Researcher: The target is ribonuclease E inhibitor RraB from Paracoccaceae: MSDHAELKRENAKILRKLAKELDLSQPREIEFAAAFPTREQAQQAADYLNARAQSRALRATVIAAGDDFDCVLRVHMVPDLYDITDIESVLAEATDRFDGFETAWDFPG

The starting design is an antibody Fv: VH: EVKLVESGGGLGQPGGSLRLSCATSGFSYEVPEMNWARQPPGKALEWLGFIGNQILGGTTEYSASVKGRFTISRDNSQGILYLQMNTLRAEDSATYYCARPGPNDVWYWGQGTSVTVSS VL: DVLMTQTPLSLPVSLGDQASISCRFSQSLVDDDDSDLFEWYLQKSGQSPKLLIYKASNRASGVPDRFSGSGSGTDFTLKISRVEAEDLGVYYCFQSFDDKYTFGGGTKLEIK

Predicted structure:
């Protein structure tokens, strides 16, 4: 079982629970984030994502989070299982490459 | 109305190449995971591979039957999906379909394009 | 390494019969939650596949209520309560649970 396939299975569970309260056929803002021990590592992850981004409106940024630093990407999209998983998988690659801790997504607010 | 339209099918030679295209229209969002499948005459449907959405430059996965010979790519500026088929074999003769998920994970399919590989 | 087996390969019926088609995985993939990655399709001669059931049990738009899907884990079933002539064709199960998606081998629903 690939890491991508494991993420997809976990995301299907999350989306099923969310579908009980939300209309998931509608576009929403989704926040993807990963934590890093230094600003430099978080910036490397952001640069990695930004080199891949297909729109200028799609910018990963670095935010201080206590003693750690988050690489954050916000995407306005239909919360489609396959697309969320693809984005999360690329962020997970950046996390692994630059020694990050956690990769997650959520609906902000 | 939502539509997927394959093109580029035709006659190929063993060891040769063909490139198929899939154009989409009528969807409310434009950057999905895209898939290829095929069906040889009189045989079962076979999934061939996908390319992830274009938001972050999608990953690809391939079935064992075509890995190393076929390449899935997309042109983000035109919204066109491609299947590059190299090292063609007679077994590649089939109708080729593109497909994508939509809202609520409902899948949409094209009408297919026919490929015949003659020896 | 998950194998999916669709049975039967041929299902001869009379109009009005109940029909049942099965897909089984070689091992449980997860709890009931993974049923969301499973579909049923009908392909009539000369046509592209048409979605019948998504997320194991939800009928696609325009699909009559004589079609029902059920199952989870390793065993999935499509039932047709009263077969009509328009139901004839080849049925496929499809899984997107793994990154290497798979169709079942097909079940030809045909008149005896």
């Amino acid at each position: 079982m690939s890491d991508h396939a494991e993420l997809k299975r976990e995301n299907a569970k999350i989306l099923r629970k969310l579908a009980k309260e939300l209309d998931l056929s509608q576009p929403r803002e989704i926040e993807f984030a990963a934590a890093f021990p230094t600003r430099e590592q978080a910036q490397q992850a952001a640069d990695y994502l930004n080199a891949r981004a297909q729109s200028r409106a799609l910018r990963a940024t670095v935010i201080a989070a206590g003693d750690d630093f988050d690489c954050v990407l916000r995407v306005h999209m239909v919360p489609d299982l396959y697309d969320i998983t693809d984005i999360e998988s690329v962020l997970a690659e950046a996390t692994d490459r630059f020694d990050g801790f956690e990769t997650a997504w959520d609906f902000p607010g | 109305e939502v539509k997927l339209v394959e093109s580029g099918g035709g006659l190929g030679q063993p060891g040769g190449s063909l490139r198929l295209s899939c154009a989409t229209s009528g969807f409310s969002y434009e950057v999905p995971e895209m898939n290829w499948a095929r069906q040889p005459p009189g045989k079962a449907l076979e999934w061939l591979g996908f390319i992830g959405n274009q938001i972050l430059g999608g990953t690809t996965e391939y079935s064992a039957s075509v890995k190393g010979r076929f390449t899935i790519s997309r042109d983000n500026s035109q919204g066109i999906l491609y299947l590059q088929m190299n090292t063609l074999r007679a077994e590649d003769s089939a109708t080729y379909y593109c497909a994508r998920p939509g809202p609520n994970d409902v899948w949409y399919w094209g009408q297919g394009t026919s490929v015949t590989v003659s020896s | 390494d998950v194998l999916m087996t669709q049975t039967p390969l041929s299902l001869p019926v009379s109009l009005g019969d109940q029909a049942s088609i099965s897909c089984r995985f070689s091992q449980s993939l997860v709890d009931d939650d993974d049923s969301d990655l499973f579909e049923w399709y009908l392909q009539k001669s000369g046509q592209s596949p048409k979605l019948l059931i998504y997320k194991a049990s939800n009928r696609a738009s325009g699909v009559p209520d004589r079609f029902s899907g059920s199952g989870s884990g390793t065993d999935f079933t499509l039932k047709i309560s009263r077969v009509e002539a328009e139901d004839l064709g080849v049925y496929y199960c499809f899984q997107s649970f793994d990154d290497k998606y798979t169709f079942g081998g097909g079940t030809k629903l045909e008149i005896k």

How does it sit?

Modeller: Every structure and outcome here comes from computation, not measurement. Numbering is sequential along each chain, and residues without a VH or VL label are the target's.

CDR-H3 and CDR-L3 surround target Tyr82. In CDR-H2, VH Asn53 hydrogen-bonds to Asp83 and Asp86, while VH Ile55 and VH Leu56 cover a hydrophobic patch including Leu58, Ile87 and Val90. The VL loops lie along the target's N-terminal helix, where CDR-L1 aspartates pair with Arg9 and Arg16.

Researcher: What does VL F97Y do in CDR-L3?

Modeller: The modelled interface improves, making this the incumbent, the design that further swaps build on. Tyrosine rests against Arg9 as phenylalanine does, and a backbone hydrogen bond appears. VL Asp99 gains a salt bridge to Lys8, although VL Asp33 loses contacts. The benefit may come from loops resettling along this basic helix.

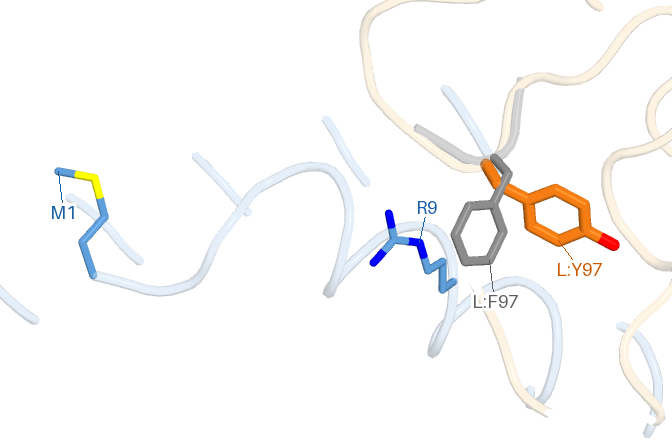
VL F97Y beside target Met1 and Arg9, with the old side chain gray, the new one orange and target residues blue. Dashes in these pictures mark polar contacts in a single prediction; only those that persist from model to model count as bonds in the text.

Researcher: And VH E33Q+G57Q, in CDR-H1 and CDR-H2?

Modeller: Predicted binding is stronger, and both swaps are kept. VH Gln33 retains the contacts with Tyr82 and Asp83 without putting a negative charge near Asp86. VH Gln57 trades glycine's backbone hydrogen bond to Arg52 for packing against Arg52 and Gln54. Relief of repulsion is plausible, but neither swap is tested alone.

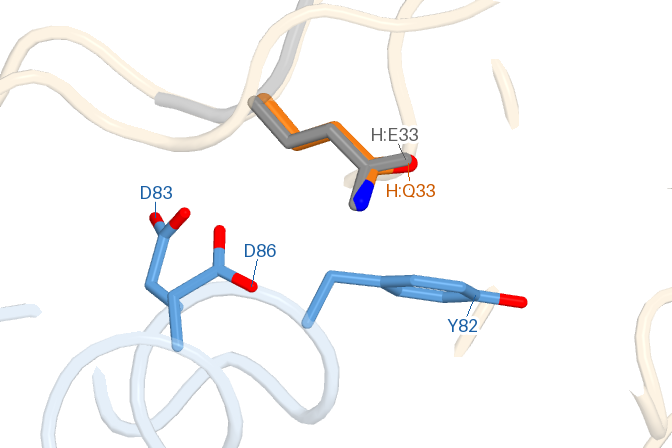
VH E33Q with target Tyr82, Asp83 and Asp86.

Researcher: What about VH Q33K+N53V+Q54T, in the same loops?

Modeller: It ranks far worse, so the incumbent stays. No reliable pose emerges. Valine cannot reproduce the side-chain hydrogen bonding of VH Asn53 to Asp83, which could matter, though any of the three swaps may contribute.

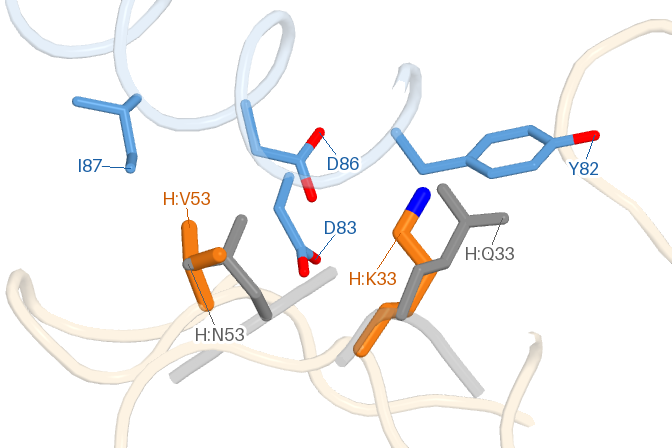
VH N53V and VH Q33K with target Tyr82, Asp83, Asp86 and Ile87.

Researcher: How does VH D105Q fare in CDR-H3?

Modeller: Predicted binding is essentially unchanged, and the swap is dropped. Aspartate only grazes Leu81 and Tyr82, while glutamine settles against Leu81 without evident benefit.

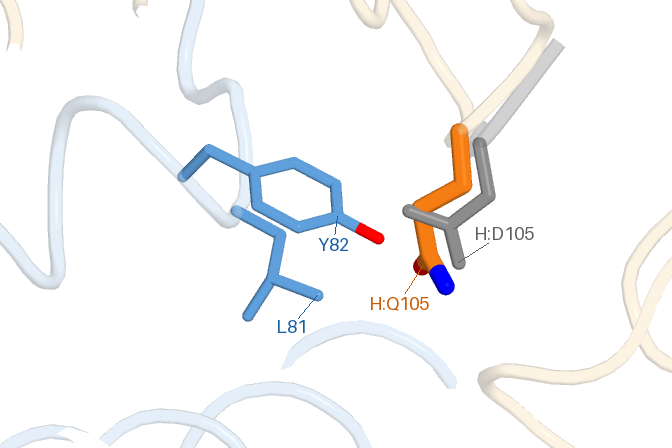
VH D105Q beside target Leu81 and Tyr82.

Researcher: And VH L56E in CDR-H2?

Modeller: It ranks about the same, so leucine stays. Leucine touches Leu49, Ala53, Leu73, Ile87 and Val90, whereas glutamate finds no lasting partner. Losing such hydrophobic packing would usually be costly. VH Ile55 picks up Val90 and may compensate, but the contacts do not fully explain the tolerance.

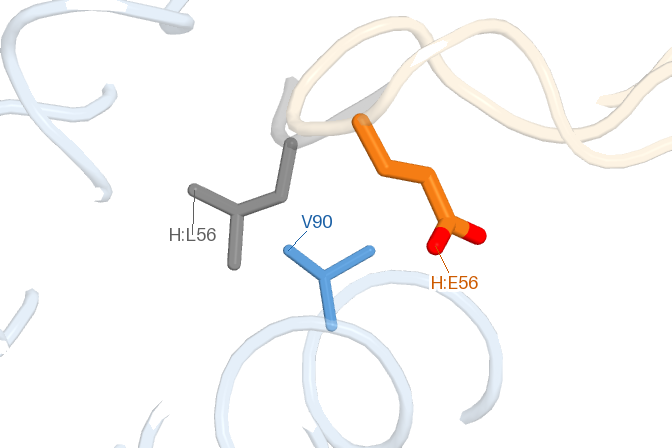
VH L56E near target Val90, with the old binder laid onto the new pose.

Researcher: What happens with VH N104Y in CDR-H3?

Modeller: Predicted binding is improved, giving a new incumbent. Asparagine scarcely reaches Ala19 and Leu24; tyrosine lies against both and hydrogen-bonds to the Leu24 backbone. A larger ring with a polar tip seems to suit this mix of nonpolar side chains and available backbone. VH Gln33 also gains a hydrogen bond to Asp86.

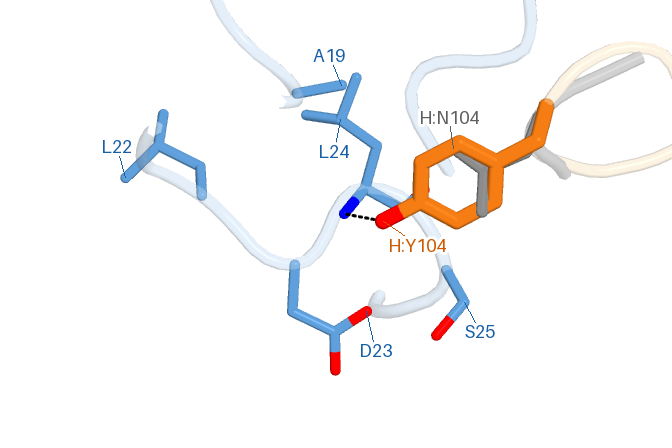
VH N104Y with target Ala19, Leu22, Asp23, Leu24 and Ser25.

Researcher: And VL D99R+Y101H in CDR-L3?

Modeller: The modelled interface deteriorates, and neither is kept. VL Asp99 hydrogen-bonds to Ser2 and His4 and pairs with Lys8. Arginine gives up those bonds, still touching His4, and pairs with Asp86 instead. VL His101 keeps the Tyr82 contact, but the pose shifts and VH Asn53 loses its hold on Asp86. An acid probably fits better beside Lys8, though the two effects cannot be separated.

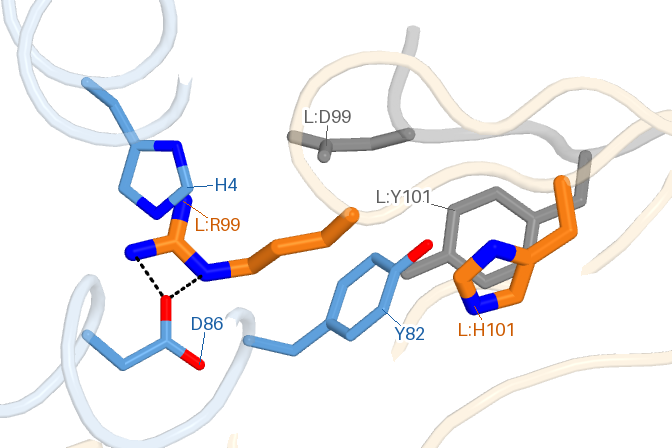
VL D99R+Y101H with target His4, Tyr82 and Asp86, the old binder overlaid on the new pose.

Researcher: What does VH V31S do in CDR-H1?

Modeller: This design ranks worse, so valine remains. Neither side chain touches the target consistently, yet VH Gln33 loses its bond to Asp86 and VH Pro103 leaves Ser25. An indirect effect on loop shape is possible.

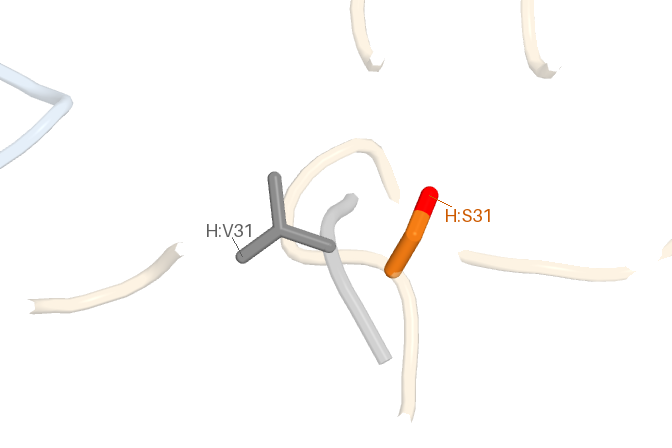
VH V31S, with no target residue close enough to draw.

Researcher: How about VH G52K+Q54G in CDR-H2, with VL S96T in CDR-L3?

Modeller: The design ranks better, and all three carry forward. Where glycine hardly meets Asp86, VH Lys52 rests against it and His4, bringing positive charge to an acidic patch. VH Gly54 stays marginal, like the glutamine it replaces. VL Thr96 preserves serine's hydrogen bonds to Lys8 and Tyr82. Lysine makes the most visible difference, but its share is not isolated.

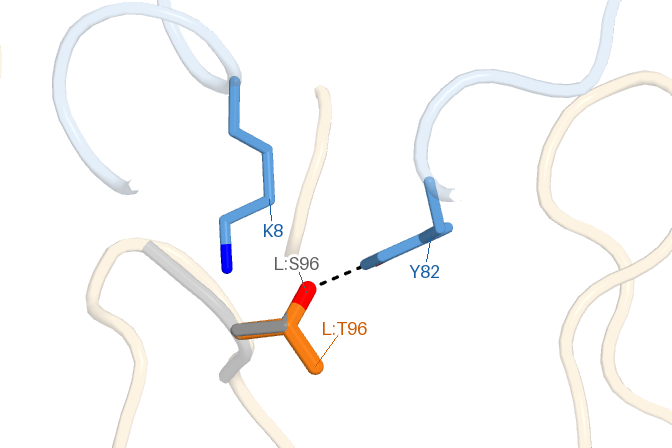
VL S96T beside target Lys8 and Tyr82.

Researcher: And VL Y101R in CDR-L3?

Modeller: Predicted binding is much weaker, and the incumbent stands. Arginine still touches Tyr82, but VH Tyr29 and VH Gln33 lose hydrogen bonds to Asp83 and Asp86 respectively, and VH Lys52 leaves His4. Replacing a ring with a flexible, charged chain may unsettle that network, despite new packing elsewhere.

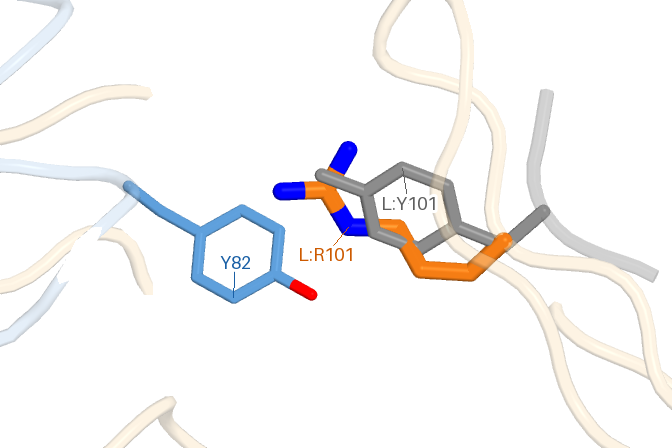
VL Y101R at target Tyr82, with the old binder laid onto the new pose.

Researcher: What about VH S28R in CDR-H1?

Modeller: The ranking holds about level, and serine is retained. Serine brushes Pro27 and Val78, while arginine makes no stable contact. VH Tyr29 loses its bond to Asp83 here too, suggesting that this loss alone costs little.

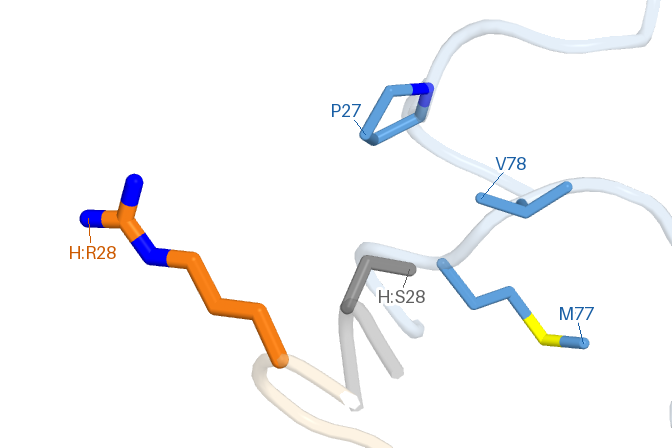
VH S28R near target Pro27, Met77 and Val78.

Researcher: How does VH K52L+L56I fare in CDR-H2?

Modeller: The modelled interface deteriorates sharply, so both are dropped. VH Leu52 keeps His4 but loses Asp86. VH Ile56 keeps Val90 but leaves the rest of leucine's patch for Tyr48 and Glu93. The pose shifts, and VH Gln33 loses contacts with Tyr82 and Asp83. The missing charge, isoleucine's branching near the backbone, or both could be responsible.

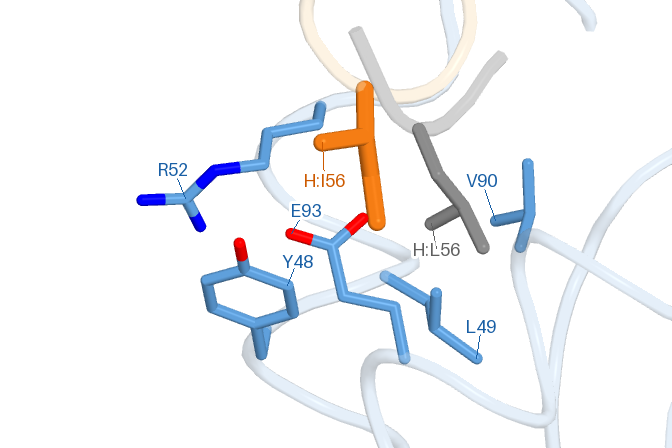
VH L56I with target Tyr48, Leu49, Arg52, Val90 and Glu93, the old binder overlaid on the new pose.

Researcher: And VH Y29W+L56I, in CDR-H1 and CDR-H2, with VL D36N in CDR-L1?

Modeller: Predicted binding is greatly reduced, and none is kept. VH Tyr29 lies against Met77 and Val78 and hydrogen-bonds to Asp80 and Asp83; tryptophan holds no steady contact. VH Ile56 loses Leu49, Ala53 and Leu73 while reaching Leu58. VL Asn36 bonds to the Ala12 backbone but, being neutral, forfeits the salt bridge to Arg16. Each is a plausible cost.

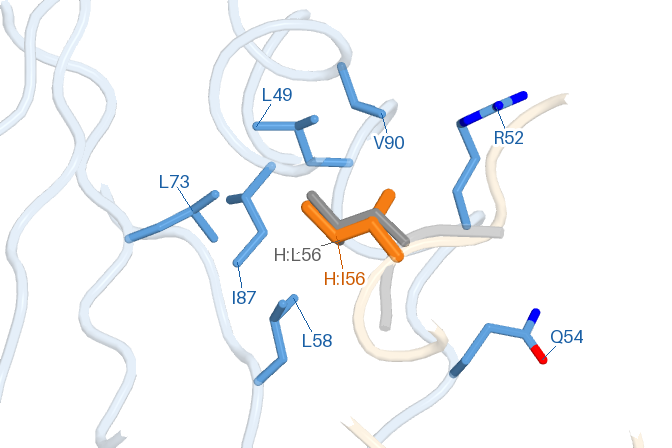
VH L56I among target Leu49, Arg52, Gln54, Leu58, Leu73, Ile87 and Val90.

Researcher: What happens with VH Y29F+W107D, in CDR-H1 and CDR-H3?

Modeller: It ranks far worse and is set aside. The pose is too uncertain to read new contacts. Phenylalanine lacks the hydroxyl that can bond to Asp80 and Asp83, and aspartate replaces a large ring against Tyr82 with a small charged group.

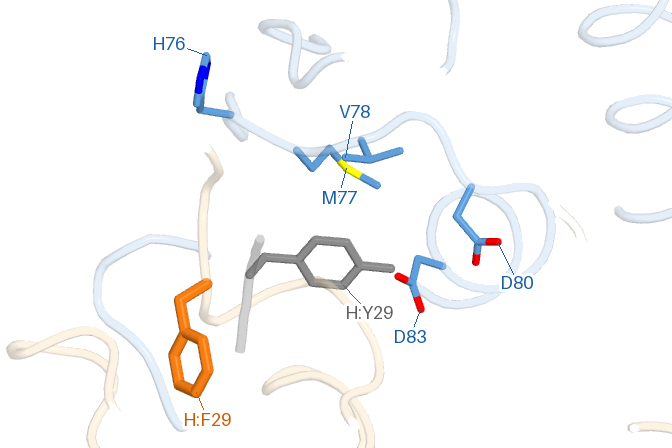
VH Y29F with target His76, Met77, Val78, Asp80 and Asp83.

Researcher: And VH W107L alone?

Modeller: Predicted binding is far weaker, so tryptophan stays. Again there is no dependable pose, this time from a single swap. Hydrophobicity alone appears insufficient: the broad ring may be needed to meet Tyr82 or to support CDR-H3. Its loss could also account for the previous result.

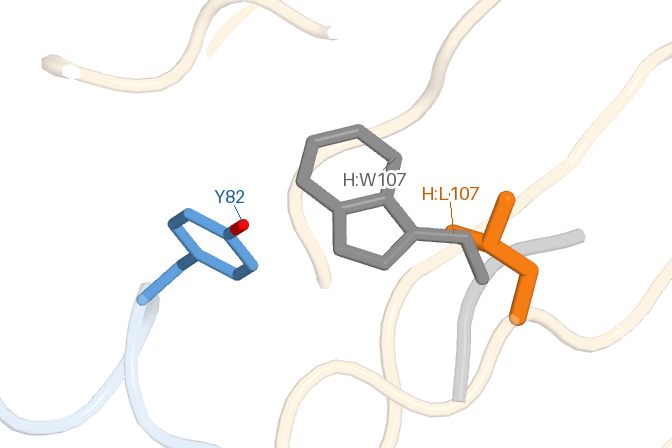
VH W107L beside target Tyr82.

Researcher: What does VL T96Y do in CDR-L3?

Modeller: Predicted binding is reduced, and threonine remains. Tyrosine touches Lys8 and Tyr82 but loses the hydrogen bonds to both. The pose moves, and VH Gln33 loses contacts with Tyr82 and Asp86. Since serine and threonine both fit, the ring is probably too bulky.

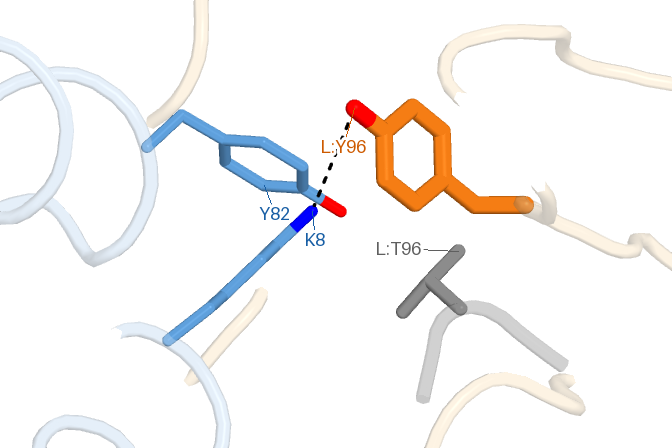
VL T96Y with target Lys8 and Tyr82.

Researcher: Which design comes out best overall?

Modeller: The incumbent carrying VH E33Q+G52K+Q54G+G57Q+N104Y and VL S96T+F97Y. It ranks far better than the start and has a confidently predicted interface, although whether it really binds is unknown.

Its sequence is: VH: EVKLVESGGGLGQPGGSLRLSCATSGFSYEVPQMNWARQPPGKALEWLGFIKNGILQGTTEYSASVKGRFTISRDNSQGILYLQMNTLRAEDSATYYCARPGPYDVWYWGQGTSVTVSS VL: DVLMTQTPLSLPVSLGDQASISCRFSQSLVDDDDSDLFEWYLQKSGQSPKLLIYKASNRASGVPDRFSGSGSGTDFTLKISRVEAEDLGVYYCFQTYDDKYTFGGGTKLEIK

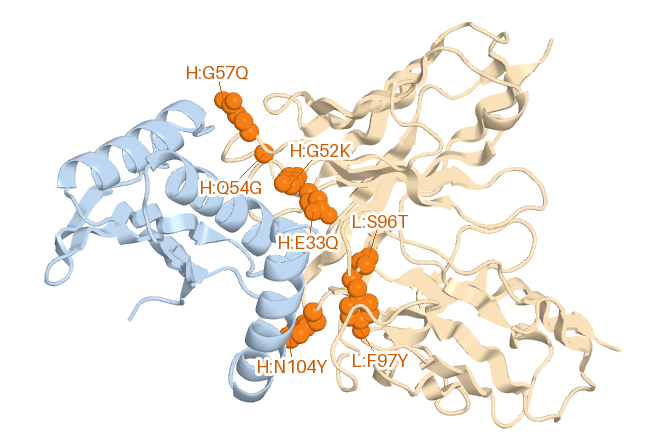
The whole final complex, with the target pale blue, the binder pale orange and side chains that differ from the start as orange spheres.

Researcher: So what does this target want from a binder?

Modeller: The predictions favor enclosing Tyr82 with aromatics, VH Trp107 and VL Tyr101, plus a small hydroxyl-bearing residue at VL 96. The acidic Asp80, Asp83 and Asp86 are met by hydrogen-bond donors and positive charges: VH Tyr29, VH Gln33, VH Lys52, VH Asn53 and VH Arg100. Support for those choices comes from contacts and combined swaps only.

The basic N-terminal helix suits acids, with VL Asp99 at Lys8, VL Asp31 at Lys13 and VL Asp36 at Arg16. Single swaps favor tyrosine at VL 97, against Arg9, and at VH 104, against Ala19 and Leu24. VH Ile55 and VH Leu56 cover the hydrophobic patch, although glutamate is tolerated at VH 56 and isoleucine there appears only in much poorer combinations.

The predictions argue against leucine at VH 107, arginine at VL 101, bulk at VL 96 and serine at VH 31, and more tentatively against reversing the charge at VL 99. They favor extending side chains to nearby surface while leaving the network around Tyr82, Asp83 and Asp86 in place.